# Nanobody Substitutions at a Helical, Mixed-Charge Site on a DUF2750 Protein

A tryptophan marks the site studied here. It lies in a helix of the target, a DUF2750 domain-containing protein from Gammaproteobacteria, and shares the surface with a phenylalanine, several aliphatic side chains, and a scatter of lysines and glutamates. A binder therefore meets both greasy and charged ground.

Target sequence: MSMKKIHELEVKAFSQLTNKQRYNYFVTKVFEWKSVWGLADQDGWVVTEMGEDIIFPLWPAEPFAEKCQINDWQQTQTKEIEFDELINVVLPDLAEDNVKVATFIVPGSDQCGVLPAQELLNDFLTLQEQEKSKEANAASSE

The tryptophan is Trp33. Around it lie the target's Phe14, Phe64, Ile6 and Ala61, with Glu10, Lys29 and Glu32 supplying charge. The binder is a nanobody, numbered sequentially along its chain.

Starting binder sequence: DVQLVESGGGLVQPGGSLRLSCAASESFLDSDMMAWYRQGPGEQRELVAVIIPDGTTLYADSVKGRFTISRDNAKNMVYLLMSNLRPEDTAVYYCNRLFHEPWGQGTQVTVSS

The predicted pose of the binder on its target:
Amino acid sequence: MSMKKIHELEVKAFSQLTNKQRYNYFVTKVFEWKSVWGLADQDGWVVTEMGEDIIFPLWPAEPFAEKCQINDWQQTQTKEIEFDELINVVLPDLAEDNVKVATFIVPGSDQCGVLPAQELLNDFLTLQEQEKSKEANAASSE
Amino acid sequence: DVQLVESGGGLVQPGGSLRLSCAASESFLDSDMMAWYRQGPGEQRELVAVIIPDGTTLYADSVKGRFTISRDNAKNMVYLLMSNLRPEDTAVYYCNRLFHEPWGQGTQVTVSS
Repeated sequence: MSMKKIHELEVKAFSQLTNKQRYNYFVTKVFEWKSVWGLADQDGWVVTEMGEDIIFPLWPAEPFAEKCQINDWQQTQTKEIEFDELINVVLPDLAEDNVKVATFIVPGSDQCGVLPAQELLNDFLTLQEQEKSKEANAASSE
Repeated sequence: DVQLVESGGGLVQPGGSLRLSCAASESFLDSDMMAWYRQGPGEQRELVAVIIPDGTTLYADSVKGRFTISRDNAKNMVYLLMSNLRPEDTAVYYCNRLFHEPWGQGTQVTVSS
């Protein structure tokens, strides 16, 4: 995908979604594209705090993460996490440390979806199992 | 992959109307936003209309009040009703899921004075 810039209408469209709609879009696209994006600096992955929670922000594609490289995140780089690494390493480690994830932050939205990393992991494992079941049924009907 | 095929373009006089159609090869996901884009001669492709899953519609300022995007999920169709057309609306029009590649062939709309 060669999406180096996002049009104003695209930002407006995603900012009009509910957190549930952005979450559903995020999960679907990460599973489809087999990658997810975060922000990193010289000290490692960017995280933020909300009350007592540590929040790891994630995006379904690089251009969305790039749009958030503003203010405190101006001096960050986008960094890709491959899907296998996400489900086998990153999300399990975040869940063990009680770190939450923020899926699909969009500038101009005054809310973002925040959830336990284990909950996101469970949703991906469910999709993965459903995909395996479809492949098994297709093979047996040949 | 969902295959999207645009149709309904043509030659029209200023002030006229056209309805563009976009046929999908399979059902859309609940989270998908559908969009119409256009690309005029020598121009970058621009987003002109979006319909999000709950039916809310958004428009570029250049077409607001003149264009209407709609969808029929039962038929796997997306439409763009264009009215009060102007020469600057001349472009190839593309239907796609927002931020999805690749693009279809599009449908040519020509508004000639």

In the starting model, the binder's Phe99, in CDR3, packs against target Met3, Glu10 and Phe64. Met33 in CDR1 lies against Phe14 and Leu17, while Leu47, Val50, Ile52 and Leu58 cover Leu9, Lys12, Ala13, Gln16 and Leu17. The binder's Lys64 sits near the target's Lys12, a meeting of like charges. All structures and outcomes below are computed predictions; none comes from an assay. Each mutant is compared with the template, the best design so far.

## 1. Positions 32, 53 and 97

Three substitutions are made together: aspartate 32 to glutamate in CDR1, proline 53 to leucine in CDR2, and arginine 97 to lysine in CDR3. In the template, Asp32 and Arg97 have no steady contact with the target, and Pro53 only grazes Gln21. The triple mutant shows unchanged predicted binding, so the template stays. None of the new side chains gains a steady contact. Two of the changes also preserve charge, which probably leaves little to alter.

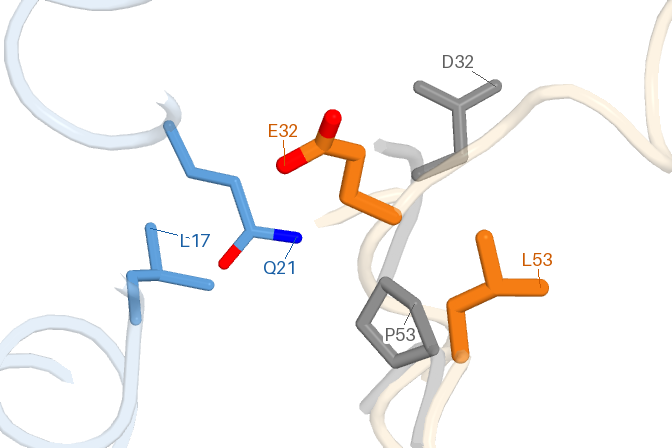
Aspartate 32 to glutamate and proline 53 to leucine, with the old binder laid onto the new pose: old side chains gray, new ones orange, target Leu17 and Gln21 blue. Here and below, any dashes link polar atoms that lie close in one sampled model; the text follows the consensus of the predictions, so the two can differ.

## 2. Position 54

Aspartate 54 to asparagine removes a negative charge from CDR2. Asp54 has no steady partner on the target. The substitution probably makes no difference to binding, according to the model, and the template is kept. Asn54 finds no partner either. Elsewhere, Met33 adds target Ala13, Ile52 adds Gln16, and the Lys64–Lys12 approach disappears. A charge that meets nothing is likely to be cheap to lose.

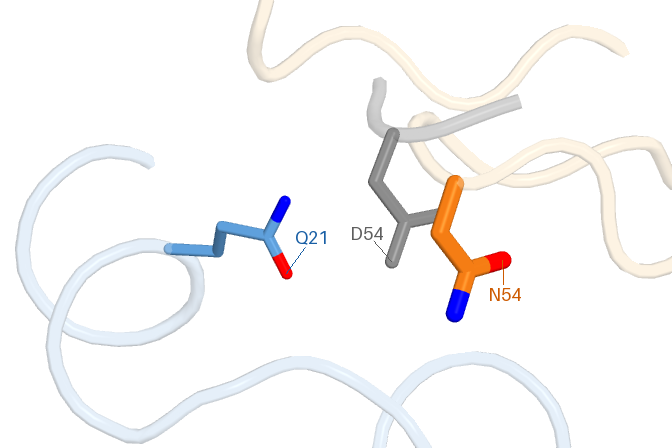
Aspartate 54 to asparagine, shown with target Gln21.

## 3. Position 59

Tyrosine 59 to methionine replaces an aromatic ring in CDR2 with a flexible, greasy chain. Tyr59 makes only slight contact with the target's Leu9. Carrying this substitution, the binder is predicted to attach with equal firmness, and the template does not change. Met59 touches Leu9 just as lightly, so the swap probably matters little because the position lies at the margin.

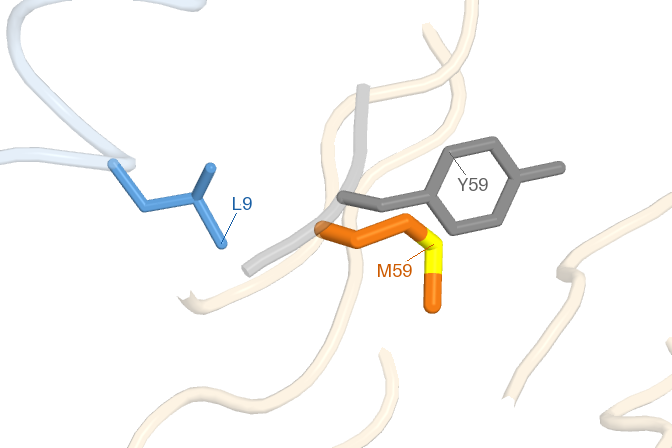
Tyrosine 59 to methionine, shown with target Leu9.

## 4. Positions 31, 32 and 99

This mutant combines serine 31 to aspartate, aspartate 32 to threonine, and phenylalanine 99 to glycine. Ser31 brushes Gln21, Asp32 has no steady contact, and Phe99 packs on target Met3, Glu10 and Phe64. If the three are applied together, binding is expected to stay flat, and the template is retained. Gly99 has no side chain to pack, but its backbone hydrogen-bonds to Lys29. Met33 and Ile52 also gain contacts, with Ala13 and Gln16. These may offset the lost ring, though the combination cannot show which change matters.

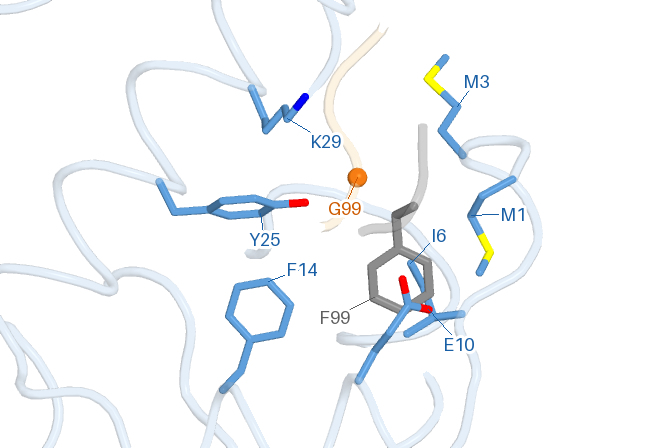
Phenylalanine 99 to glycine, shown with target Met1, Met3, Ile6, Glu10, Phe14, Tyr25 and Lys29.

## 5. Positions 33, 59 and 101

Methionine 33 to valine, tyrosine 59 to phenylalanine, and glutamate 101 to phenylalanine are introduced together. Met33 packs on target Phe14 and Leu17, Tyr59 grazes Leu9, and Glu101 lightly touches Met1. Carrying all three, the binder is predicted to bind like the template, which remains in place. The shorter Val33 keeps Leu17 but loses Phe14, while Phe101 gains Met3 and Trp33. Gain and loss may cancel, but the effects cannot be separated.

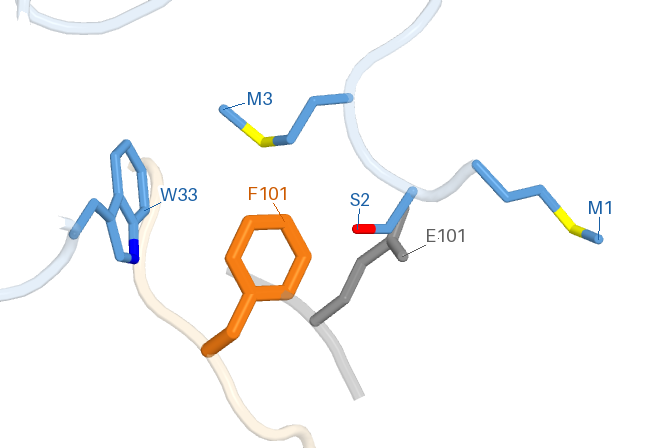
Glutamate 101 to phenylalanine, shown with target Met1, Ser2, Met3 and Trp33.

## 6. Position 32

Aspartate 32 to glycine strips the side chain from a CDR1 residue that, in this template, has no steady target contact. The mutant shows unchanged binding in the prediction, and the template stands. Gly32 comes into light contact with the target's Tyr25, and Met33 picks up Ala13. Since Asp32 has no partner here, removing its charge probably costs little.

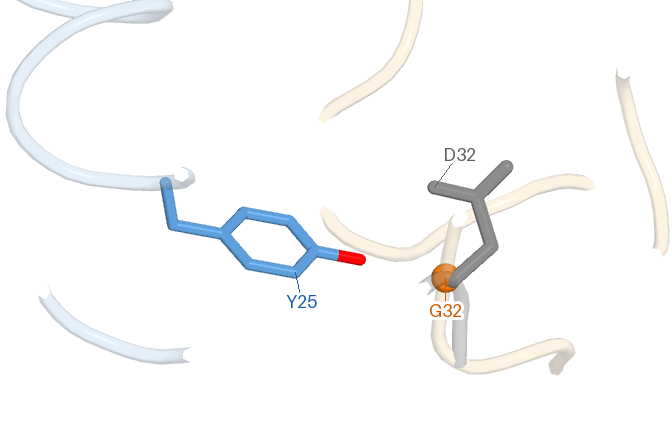
Aspartate 32 to glycine, with the old binder laid onto the new pose and target Tyr25 drawn.

## 7. Position 100

Histidine 100 to tyrosine places a larger aromatic side chain in CDR3. His100 makes only slight contact with the target's Glu32. The substitution probably makes no difference to binding, as modelled, and the template is unchanged. Tyr100 has no steady contact, so its added bulk apparently finds no surface to use.

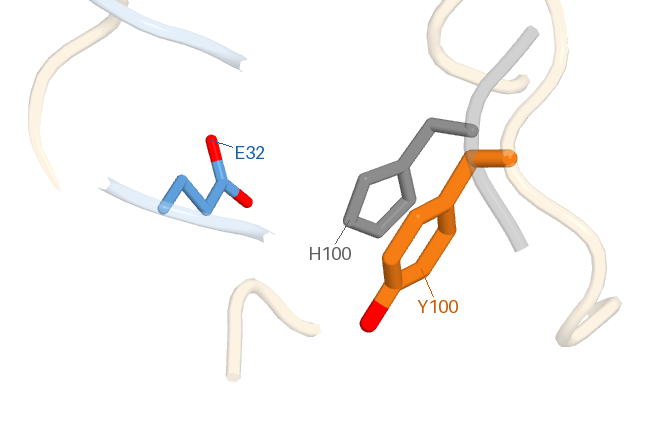
Histidine 100 to tyrosine, shown with target Glu32.

## 8. Position 98

Leucine 98 to valine trims a hydrophobic side chain in CDR3. Leu98 lightly touches the target's Glu10, Ala13, Phe14 and Tyr25 without packing firmly on any of them. Carrying valine, the binder is predicted to attach more firmly, and this mutant becomes the new template. Val98 packs on Glu10 and Phe14, and the neighbouring Phe99 gains Pro63. The smaller side chain may simply fit this spot better.

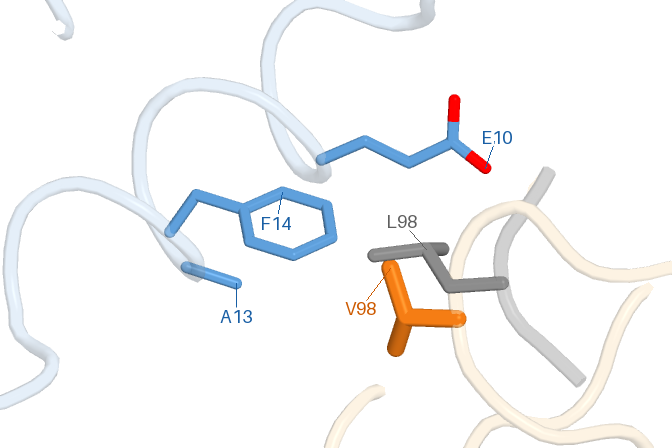
Leucine 98 to valine, shown with target Glu10, Ala13 and Phe14.

## 9. Position 59

Tyrosine 59 to leucine is tested in the new template, where Tyr59 still only grazes target Leu9. If it is applied, binding is expected to stay flat, and the template carries on without it. Leu59 touches Leu9 just as lightly. As with methionine, the side chain's identity probably matters little where contact is so slight.

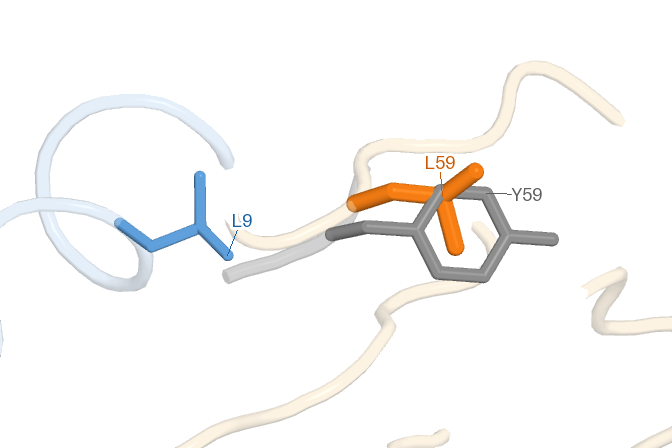
Tyrosine 59 to leucine, shown with target Leu9.

## 10. Position 99

Phenylalanine 99 to tyrosine adds a hydroxyl to an aromatic ring. In this template, Phe99 packs on target Ile6, Phe14, Trp33, Ala61, Pro63 and Phe64, and its backbone hydrogen-bonds to Glu10 and Tyr25. Carrying tyrosine, the binder is predicted to bind better than the template, and so replaces it. Tyr99 keeps most of the packing, exchanges Pro63 for Met3, and retains the backbone bond to Tyr25 but not the one to Glu10. Its side chain also hydrogen-bonds to the backbone of Lys4, a polar contact that phenylalanine cannot make and a likely source of the gain.

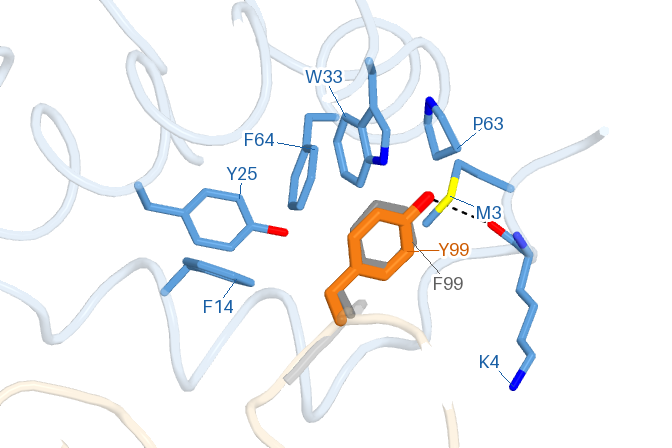
Phenylalanine 99 to tyrosine, shown with target Met3, Lys4, Phe14, Tyr25, Trp33, Pro63 and Phe64.

## 11. Position 99

Tyrosine 99 to serine keeps a hydroxyl but removes the ring. Tyr99 is the residue just described, packed among Phe14, Trp33 and Phe64 and bonded to the backbones of Lys4 and Tyr25. The serine mutant shows greatly reduced predicted binding, and the template is kept. Ser99 packs only on Met3, and both hydrogen bonds are gone. Ile52 gains Leu17, but that probably cannot replace a lost aromatic side chain.

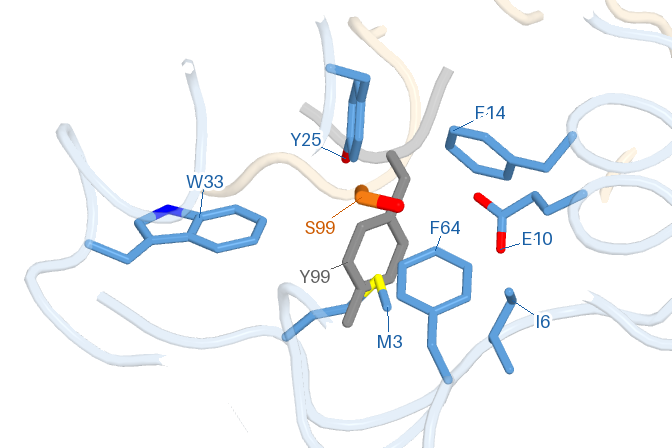
Tyrosine 99 to serine, shown with target Met3, Ile6, Glu10, Phe14, Tyr25, Trp33 and Phe64.

## 12. Position 99

Tyrosine 99 to alanine removes both ring and hydroxyl from the same tyrosine, with the same contacts at stake. It probably impairs binding, by a plain margin in the prediction, and the template stays. Ala99 still packs on Met3 and Phe14, and its backbone keeps the bond to Tyr25. The contacts with Trp33 and Phe64 vanish, most likely because a methyl group is too small to maintain them.

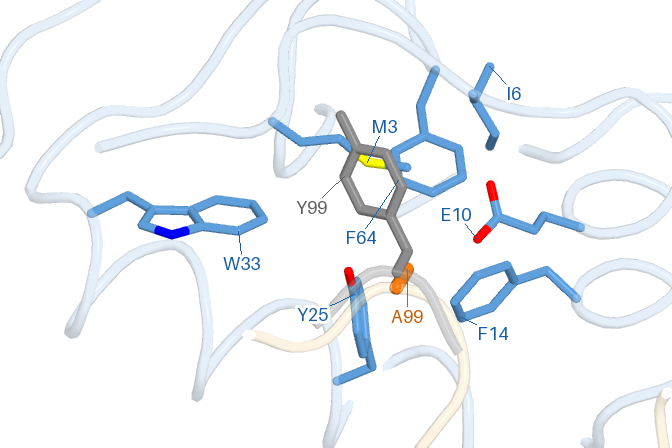
Tyrosine 99 to alanine, shown with target Met3, Ile6, Glu10, Phe14, Tyr25, Trp33 and Phe64.

## 13. Positions 31, 53 and 100

Serine 31 to aspartate, proline 53 to isoleucine, and histidine 100 to aspartate are combined. In the template, Ser31 has no steady contact, Pro53 packs on target Leu17, and His100 hydrogen-bonds to Lys29. Carrying the three, the binder is predicted to attach more firmly, and it becomes the new template. Asp100 forms a salt bridge with Lys29, although it also lies near the like-charged Glu32. Asp31 touches nothing steadily, and Ile53 only grazes Gln21. The unaltered Asp32 now hydrogen-bonds to Gln21, and Val50 gains Ala13. The salt bridge is a plausible contributor, but no single substitution can claim the gain.

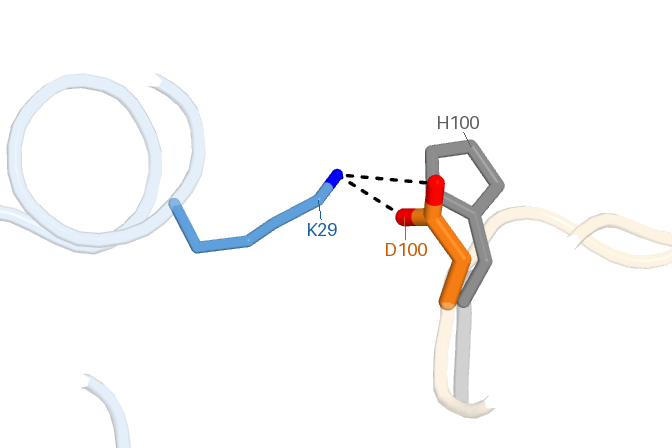
Histidine 100 to aspartate, shown with target Lys29.

## 14. Positions 32, 98 and 99

Aspartate 32 to threonine, valine 98 to leucine, and tyrosine 99 to leucine are made together. Asp32 hydrogen-bonds to Gln21, Val98 packs on Glu10 and Phe14, and Tyr99 holds its aromatic cluster and the Lys4 backbone. If all three are applied, binding is expected to go down sharply, and the template is retained. Thr32 loses Gln21 and merely brushes Tyr25. Leu98 keeps both of valine's partners. Leu99 still packs on Phe14, Trp33 and Phe64, but cannot supply tyrosine's side-chain hydrogen bond. That loss may contribute, though the three effects remain entangled.

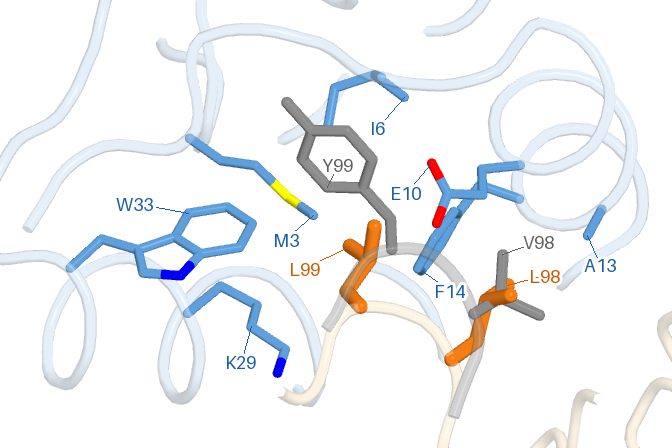
Tyrosine 99 to leucine and valine 98 to leucine, shown with target Met3, Ile6, Glu10, Ala13, Phe14, Lys29 and Trp33.

## 15. Position 99

Tyrosine 99 to glutamine exchanges the ring for a polar amide, again putting the aromatic packing and the Lys4 and Tyr25 bonds at stake. Carrying glutamine, the binder is predicted to bind far worse than the template, which is kept. Gln99 hydrogen-bonds to Glu10 and packs on Glu10 and Phe64, but loses Phe14 and Trp33. Asp32 also loses Gln21. One new polar contact probably does not repay the missing aromatic surface.

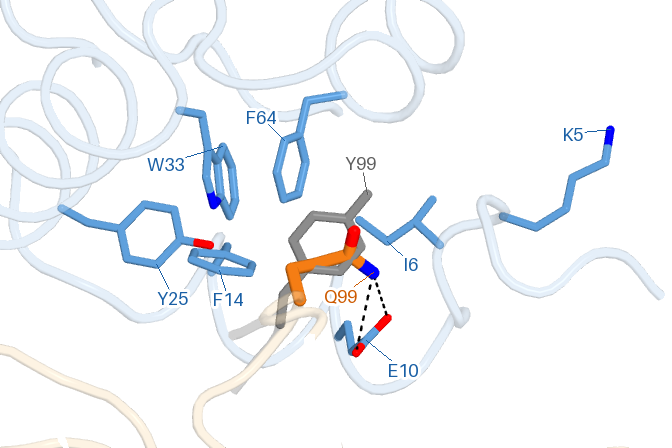
Tyrosine 99 to glutamine, shown with target Lys5, Ile6, Glu10, Phe14, Tyr25, Trp33 and Phe64.

## The final design and what the target wants

The best design overall is the mutant from section 13. It carries aspartate 31, isoleucine 53, valine 98, tyrosine 99 and aspartate 100, and is predicted to bind far better than the starting binder, with a confidently modelled interface.

Final binder sequence: DVQLVESGGGLVQPGGSLRLSCAASESFLDDDMMAWYRQGPGEQRELVAVIIIDGTTLYADSVKGRFTISRDNAKNMVYLLMSNLRPEDTAVYYCNRVYDEPWGQGTQVTVSS

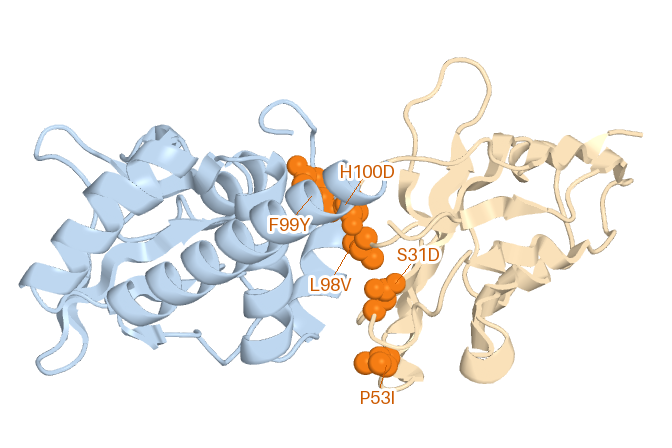
The whole final complex, target pale blue and binder pale orange, with the side chains that differ from the start as orange spheres.

The predictions favor a large aromatic side chain with a hydroxyl at binder position 99, where it can meet the target's Phe14, Trp33 and Phe64 and reach the Lys4 backbone. Tyrosine outranks phenylalanine there, while serine, alanine and glutamine all lose ground; leucine fails too, but only in company. Glycine's neutral result belongs to the earlier template and a triple mutant, so it is weak evidence that the position is tolerant.

At position 98, valine is favored over leucine beside Glu10 and Phe14. At position 100, an acid suits Lys29, although its benefit is not isolated and Glu32 lies close by. Aspartate 32 seems worth keeping once it reaches Gln21; its earlier replacements were neutral when it had no steady partner.

Hydrophobic residues at 33, 47, 50, 52 and 58 cover the helix around Leu9, Ala13 and Leu17, though only position 33 is varied, and only in combination. Position 59 tolerates methionine or leucine, and position 54 tolerates asparagine. What the predictions most clearly advise against is giving up the aromatic ring at 99 for a small or purely polar side chain.